# Fitting a minibinder to an SMI1/KNR4 family protein

The starting design is a 78-residue minibinder that lays its third helix across an SMI1/KNR4 family protein from Phenylobacterium sp., with helices 2 and 4 also touching the target. All structures and outcomes here are model predictions, and none comes from an experiment.

Target: MSFEEALEQLKAVDVEFKPHADPVGAFAHVGELLGRTPPPALLEFYRAGIVRIEDFRAFVPRWNAYRGWRPEDDFMASLLCADAVPLFSDGCGSVYGLDVTPGVEEPAVYFFDHETRPPAPDWAAGSSLARFLPLLAQADRALDERWPARWELAIDPDLERCPRAPAIWDAG

Starting design: MKLLSGFESRKEFIEALREFFDENPPNPENIREAVKKFAGDNRPVLRRVLLKFKYLPLTRDELIDYIVYAFDYYQRYR

Predicted starting complex, target first:
């Protein structure tokens, strides 16, 4: 799935876009904080200008009109130390973060529970940023669908092969 | 102003959830009912709890603590 295809699928839900004034600058700032070049997928994310998907608010480095991620925040700083770049809030203080571990060819997205100290991923939330976005858009299925459901694998067939793959089972 | 779905203490909230889950085993339907009853039809809390329960095993006591934790965070960061 391409990043453009992922953005097209977001049209099915309540999404807010606002062009980022300097996505290259935001990407470079994260590189300075990490001490290395972040994955290109992060630049695509900042260029997309996603402010919010449903009630999941995007984290964007302090830049112009966005109130978002601040590197001096203790939890966010600790995520960077754990090779994770915050992408979205879950609405309850936890974070979906992009795995920026050096040497990873296709960075996955993980859920980081604020209770876990030091930060460590709980489950893979997407095998790539492009797969993660429509998965996040469909998170309200947990509210409305009978459980267990395997809807995640229709969106992200590679999710089961991620480290810390979520327990997606159909023992029903 | 408003404490955890009308309870005066965290301990009282936990005890109410324990009583509920003593009679209603943890599953998606009963979790939905518990959150609706004790945390007030709170969609972000319910979603977070259901996703956590679906993707990672939780004991009954861990689930109860997680519901209270998610509700406390929601009230601070809403």
């Amino acid at each position: 799935m391409s990043f453009e295809e992922a953005l097209e699928q977001l049209k099915a839900v309540d999404v807010e876009f606002k062009p980022h004034a300097d996505p290259v600058g935001a990407f470079a700032h994260v590189g300075e904080l990490l001490g290395r070049t972040p994955p290109p997928a992060l630049l695509e994310f900042y260029r997309a200008g996603i402010v919010r998907i449903e009630d999941f608010r995007a984290f964007v480095p302090r830049w112009n009109a966005y109130r978002g991620w601040r590197p001096e925040d203790d939890f966010m700083a600790s995520l960077l130390c754990a090779d994770a770049v915050p992408l979205f809030s879950d609405g309850c203080g936890s974070v979906y973060g992009l795995d920026v571990t050096p040497g990873v060819e296709e960075p996955a997205v993980y859920f980081f529970d604020h209770e876990t100290r030091p930060p460590a991923p709980d489950w893979a939330a997407g095998s790539s940023l492009a797969r993660f976005l429509p998965l996040l858009a469909q998170a309200d299925r947990a509210l409305d669908e009978r459980w267990p459901a395997r809807w995640e694998l229709a969106i992200d067939p590679d999710l089961e092969r991620c480290p810390r793959a979520p327990a997606i089972w159909d023992a029903g | 102003m408003k404490l955890l779905s009308g309870f005066e203490s965290r301990k009282e909230f936990i005890e109410a959830l324990r009583e509920f889950f003593d009679e209603n085993p943890p599953n998606p339907e009963n979790i939905r009912e518990a959150v609706k009853k004790f945390a007030g039809d709170n969609r972000p809390v319910l979603r977070r709890v259901l996703l956590k329960f679906k993707y990672l095993p939780l004991t009954r006591d861990e689930l109860i603590d997680y519901i209270v934790y998610a509700f406390d965070y929601y009230q601070r960061y809403r």

Each mutant is built from and compared with the parent sequence, the best design so far. Mutations always lie in the binder and carry forward only where stated.

## The middle of helix 3

Problem: Leu50 rests against target Ala142 and Leu143, while helix 2's Pro28 makes no lasting contact. What do Pro28Asn and Leu50Asp do together?

Solution: Predicted binding is far weaker, and no reliable pose emerges. A carboxylate on a nonpolar patch is probably costly, though Pro28Asn may contribute.

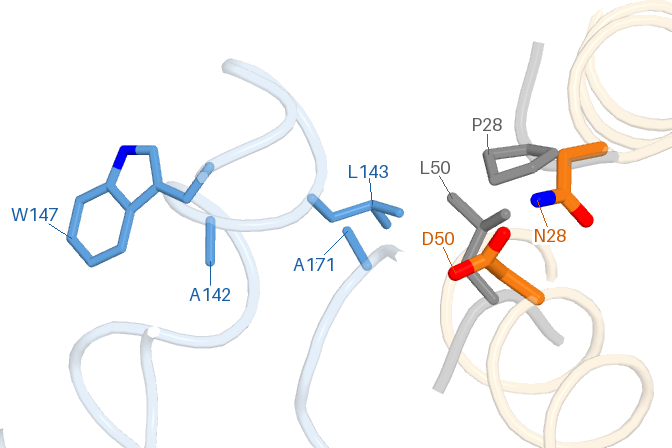
Leu50Asp and Pro28Asn, with old side chains gray, new ones orange, and target residues, including Ala142 and Leu143, blue. These views use one predicted model apiece and draw its polar contacts as dashes; the text follows the consensus of the predictions, so the two can differ.

Problem: Lys54 touches target Trp147 and pairs with target Glu152. How does Lys54Pro fare?

Solution: It underperforms badly in silico and cannot be placed with confidence. Proline removes the charge and likely distorts the helix.

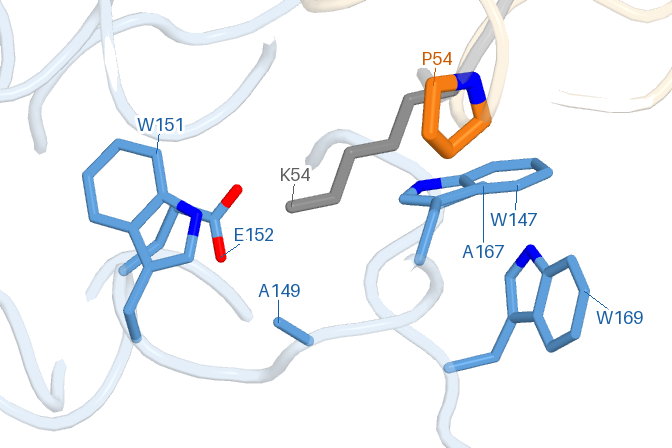
Lys54Pro, overlaid on the parent's pose, with target Trp147 and Glu152.

Problem: Lys52 forms salt bridges with target Asp113 and Asp122 and leans on target Trp123. What follows from Lys52Glu?

Solution: The mutation is expected to reduce affinity sharply. The pose is uncertain, plausibly because glutamate repels both aspartates.

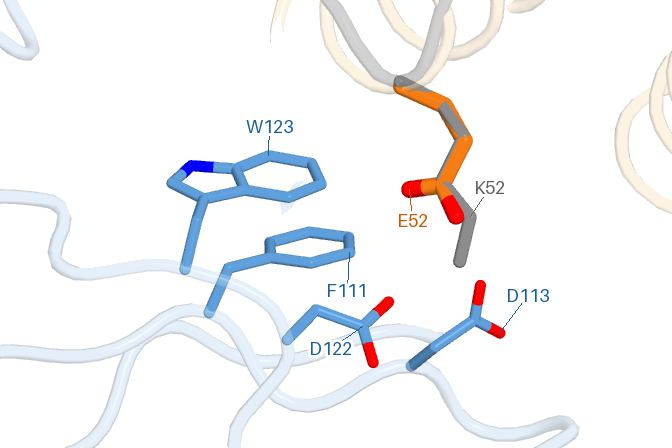
Lys52Glu, overlaid on the parent's pose, with target Asp113, Asp122 and Trp123.

Problem: Arg48 pairs with target Asp90 and Asp113, hydrogen-bonds to target Cys92 and Ser94, and touches target Phe111. What does Arg48Glu do?

Solution: Predicted binding is weaker. Glu48 still reaches target Cys92 and Ser94 but sits near target Asp90, suggesting repulsion. Helix 4 also loses hydrogen bonds.

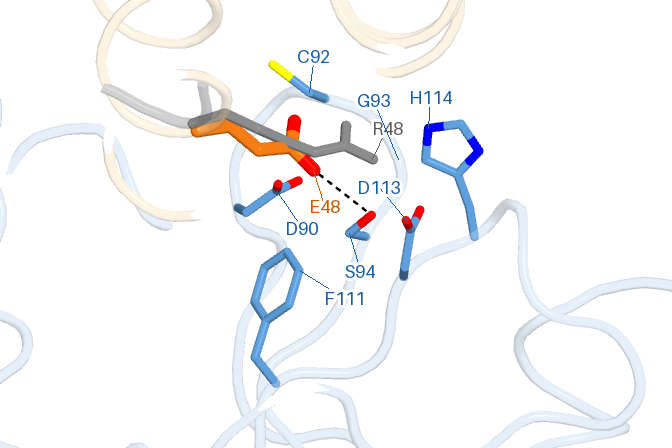
Arg48Glu with target Asp90, Cys92 and Ser94.

Problem: Lys52 pairs with target Asp113 and Asp122, and Lys54 with target Glu152. What about Lys52Glu with Lys54Gln?

Solution: This mutant is expected to be a much weaker binder. Glu52 finds no stable partner, and Gln54 only grazes target Ile168 and Ala171. Lys52Glu is damaging alone, so it could account for the result.

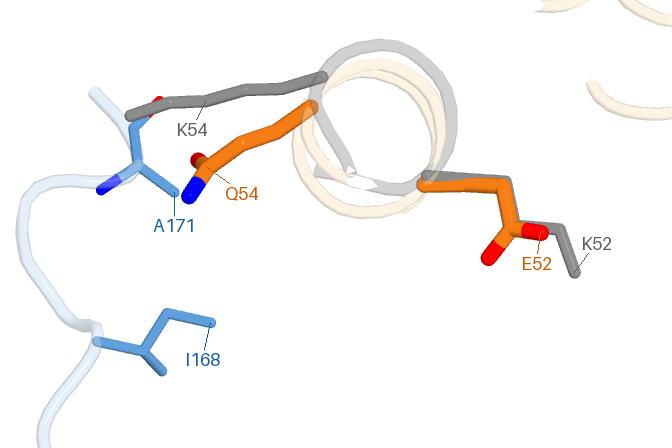
Lys52Glu and Lys54Gln with target Ile168 and Ala171, the parent overlaid on the new pose.

## Around target Leu143 and Cys92

Problem: Leu46 touches target Leu143; Arg47 lies against target Phe56 and Leu143 and pairs with target Asp55 and Asp140. How do Leu46Thr and Arg47Ile fare?

Solution: The pair greatly underperforms in silico. Ile47 keeps the nonpolar contacts without the salt bridges, and Thr46 scarcely reaches target Leu143. Either loss may matter.

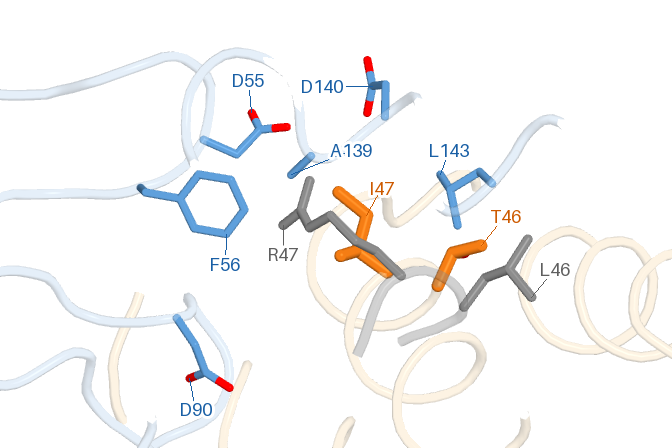
Leu46Thr and Arg47Ile with target Phe56, Asp140 and Leu143.

Problem: Leu50 covers target Ala142 and Leu143. What is the effect of Leu50Tyr?

Solution: It is expected to reduce affinity. Tyr50 retains only target Leu143, so this spot seems to suit a smaller nonpolar side chain.

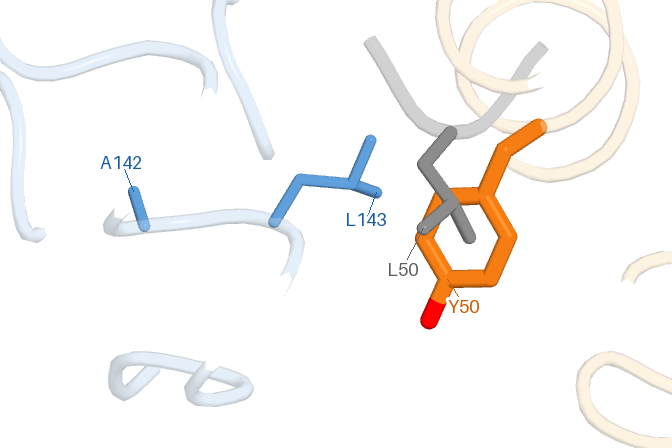
Leu50Tyr with target Ala142 and Leu143.

Problem: Arg48 reaches target Asp90, Cys92, Ser94, Phe111 and Asp113. What happens with Arg48Tyr?

Solution: The mutant outperforms in silico and becomes the parent sequence. Tyr48 lies against target Cys92, Phe111 and Asp113, hydrogen-bonding to the last. A ring with a polar tip apparently suits this mixed surface enough to offset the lost salt bridges and helix 4 hydrogen bonds.

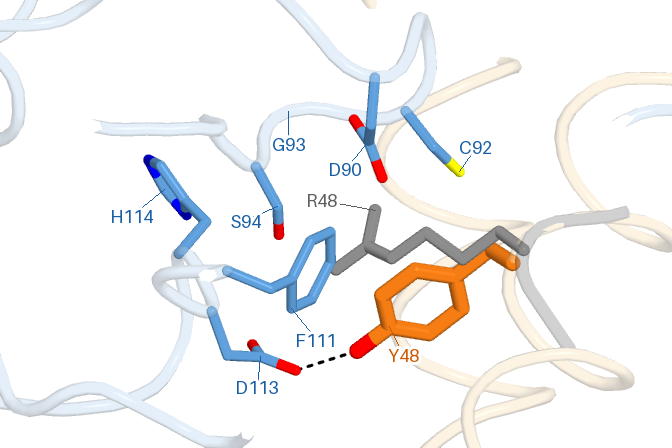
Arg48Tyr with target Cys92, Phe111 and Asp113.

Problem: Arg47 pairs with target Asp55 and Asp140, and Lys52 with target Asp113 and Asp122. What do Arg47Lys and Lys52Gly bring?

Solution: Predicted binding is much weaker, with no dependable pose. Glycine removes a charge and may loosen the helix, while lysine may not reproduce arginine's bonding; their effects cannot be separated.

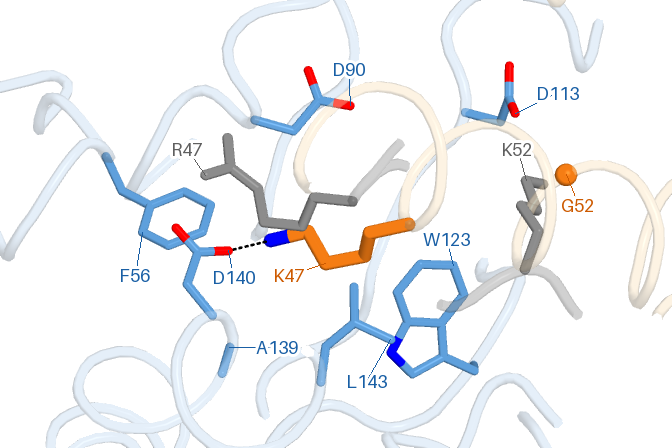
Arg47Lys and Lys52Gly with target Asp113, Trp123 and Asp140.

Problem: Tyr48 touches target Cys92 and Phe111 and hydrogen-bonds to target Asp113. How does Tyr48Phe compare?

Solution: It is expected to be a weaker binder. Phe48 keeps target Cys92 and Phe111 but loses target Asp113. Only the hydroxyl differs, which suggests that its hydrogen bond counts.

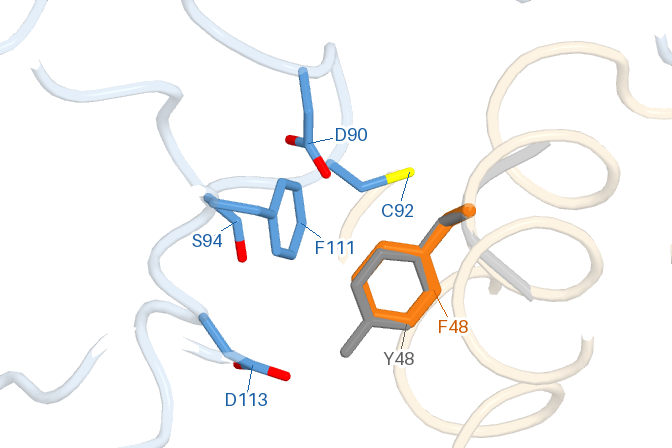
Tyr48Phe with target Cys92, Phe111 and Asp113.

## The start of helix 3 and the target's aspartates

Problem: Pro44 just brushes target Gly91 and Cys92. What does Pro44Gln change?

Solution: A large reduction in affinity is expected. Gln44 hydrogen-bonds to the backbone of target Asp55 and touches target Gly91, while binder Arg47, Lys52 and Lys54 lose contacts. These exchanges do not clearly explain the drop; proline may help set the helix's start.

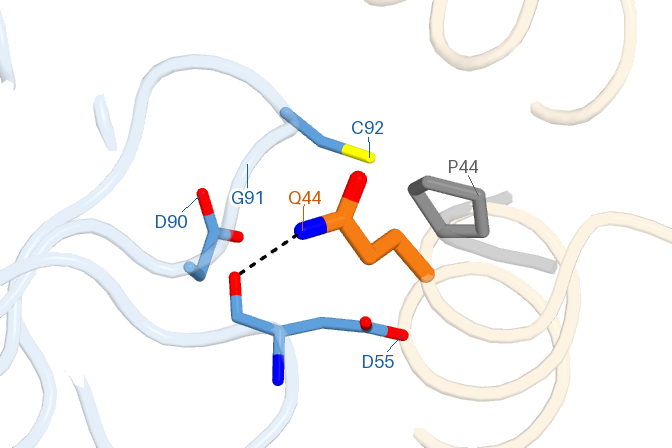
Pro44Gln with target Asp55 and Gly91.

Problem: Arg47 bridges target Asp55 and Asp140, and Lys52 bridges target Asp113 and Asp122. How does Arg47Tyr with Lys52Arg perform?

Solution: In silico, it underperforms by a wide margin. Tyr47 touches only target Leu143, Arg52 pairs with target Asp113 and Glu115, and Tyr48 moves its hydrogen bond to target His114. Losing Arg47's charge is a plausible but unisolated cause.

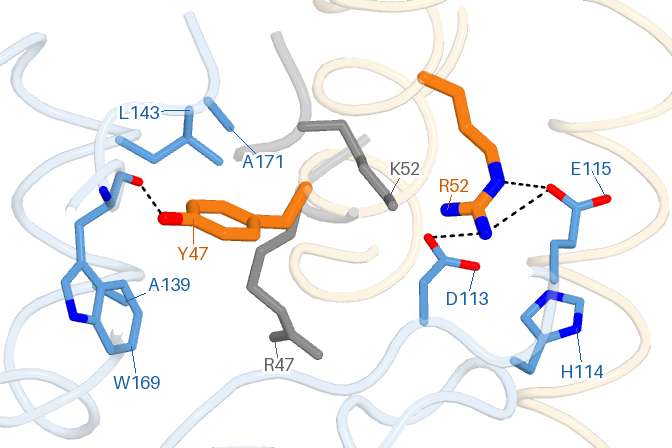
Arg47Tyr and Lys52Arg with target Asp113, Glu115 and Leu143.

Problem: Arg43 pairs with target Asp140, and helix 4's Tyr73 rests on target Cys92 and Gly93. What comes of Arg43Gln with Tyr73Lys?

Solution: Predicted binding is far weaker. Gln43 hydrogen-bonds to target Asp144, and Lys73 still touches target Cys92. The binder shifts and loses salt bridges from its Arg47 and Lys52, so the damage may extend beyond either mutated site.

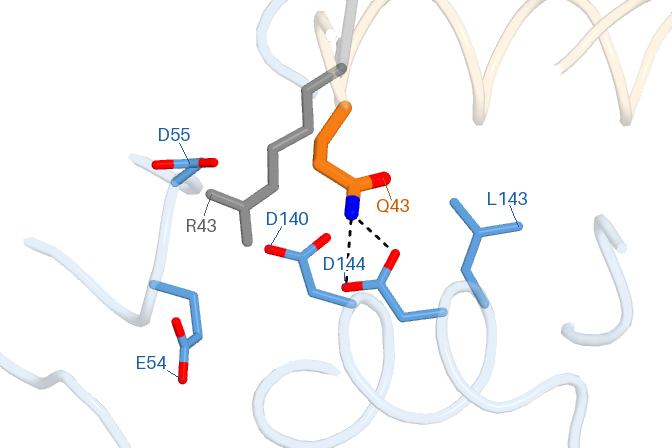
Arg43Gln with target Asp140 and Asp144.

Problem: Leu51 and Lys52 both touch target Trp123, and the lysine pairs with target Asp113 and Asp122. What about Leu51Ile with Lys52Asp?

Solution: The mutant is expected to be a far weaker binder, and its placement is unreliable. As with Lys52Glu, repulsion is the likely problem; isoleucine's share is unknown.

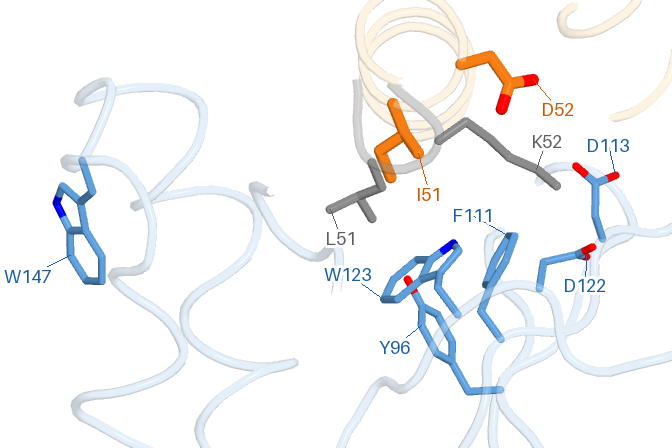
Leu51Ile and Lys52Asp with target Asp113, Asp122 and Trp123.

Problem: Arg47 pairs with target Asp55 and Asp140, touches target Phe56 and Leu143, and hydrogen-bonds to the backbone of target Asp90. What does Arg47Gln do?

Solution: It underperforms in silico. Gln47 keeps only target Leu143 and a hydrogen bond to target Asp140. A neutral amide probably lacks the charge and reach this site favors.

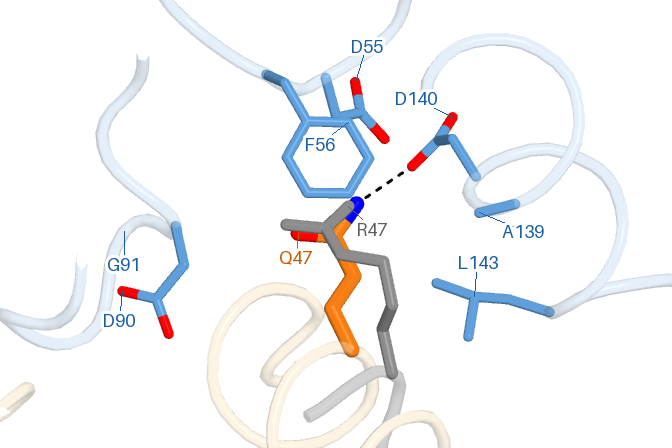
Arg47Gln with target Asp55, Asp140 and Leu143.

## The end of helix 3, by target Trp123

Problem: Lys52 pairs with target Asp113 and Asp122; Lys54 pairs with target Glu152 and makes a backbone hydrogen bond to target Trp169. How do Lys52Tyr and Lys54Ile fare?

Solution: They are expected to reduce affinity greatly, and no trustworthy pose appears. Removing both positive charges likely weakens attraction to this acidic surface.

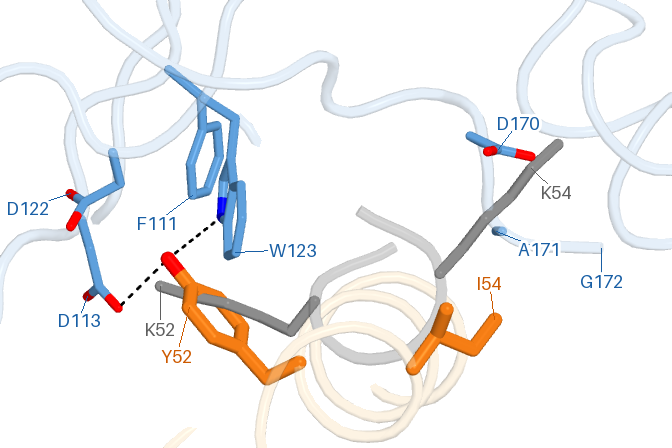
Lys52Tyr and Lys54Ile with target Asp113, Asp122 and Asp170.

Problem: Leu51 rests on target Trp123, beside Lys52's salt bridges to target Asp113 and Asp122. What follows from Leu51Tyr with Lys52Gly?

Solution: This mutant underperforms heavily in silico. In a shifted pose, Tyr51 touches target Trp123, Trp169 and Ala171, but Gly52 holds nothing. The added packing apparently cannot make up for the lost salt bridges.

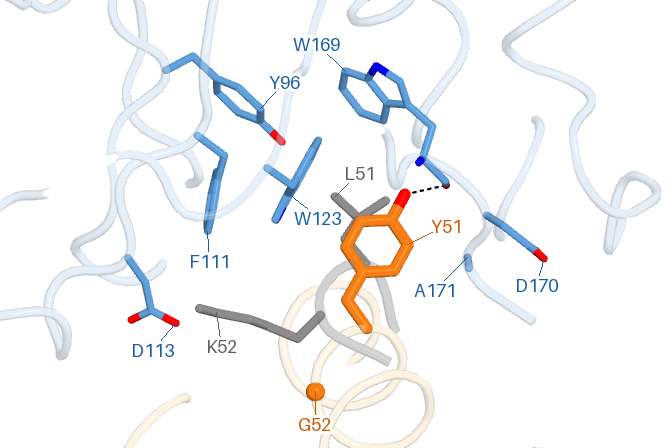
Leu51Tyr and Lys52Gly with target Trp123, Trp169 and Ala171.

Problem: Tyr55 touches target Trp123 and Pro166 and hydrogen-bonds to target Glu152 and Ala167. Leu56, in the following loop, lies on target Asp122 and Trp123. What do Tyr55Arg and Leu56Ile do?

Solution: Predicted binding is far stronger, and both mutations are kept. The binder shifts, Arg55 pairs with target Asp122, and Ile56 has no lasting contact. Binder Arg43 also trades its salt bridge with target Asp140 for one with target Asp55. Better charge matching may explain the gain, but neither mutation is tested alone.

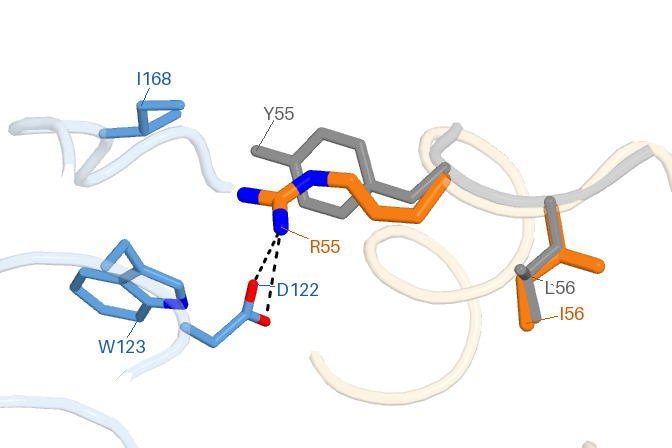
Tyr55Arg and Leu56Ile with target Asp122 and Trp123, the parent overlaid on the new pose.

## The whole interface

The best design carries Arg48Tyr, Tyr55Arg and Leu56Ile. It far outperforms the start in silico, with a confidently predicted interface.

Final design: MKLLSGFESRKEFIEALREFFDENPPNPENIREAVKKFAGDNRPVLRYVLLKFKRIPLTRDELIDYIVYAFDYYQRYR

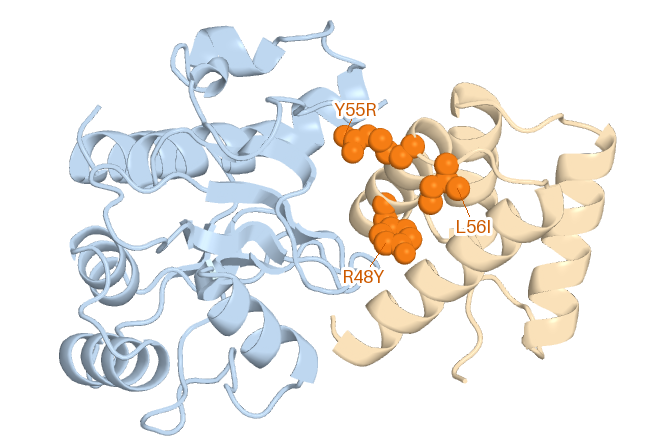
The final complex, with the target pale blue, the binder pale orange, and side chains that differ from the start as orange spheres.

The predictions favor a helix that offers positive charges to the target's acids: Arg43 to target Asp55 and Asp144, Arg47 to target Asp140, Lys52 to target Asp113 and Glu115, Lys54 to target Asp170, and Arg55 to target Asp122. Single mutations support this most directly at binder positions 47 and 52.

Among these charges, they favor proline at 44, leucine at 50, and a hydroxyl-bearing ring at 48, which in the final pose touches target Cys92 and hydrogen-bonds to target His114. Binder Leu46 and Leu51 cover target Leu143 and Phe111, and helix 4's tyrosines line the flank.

They disfavor acids at binder positions 48 and 52, and probably 50, along with tyrosine at 50, neutral replacements for Arg47, and proline at 54.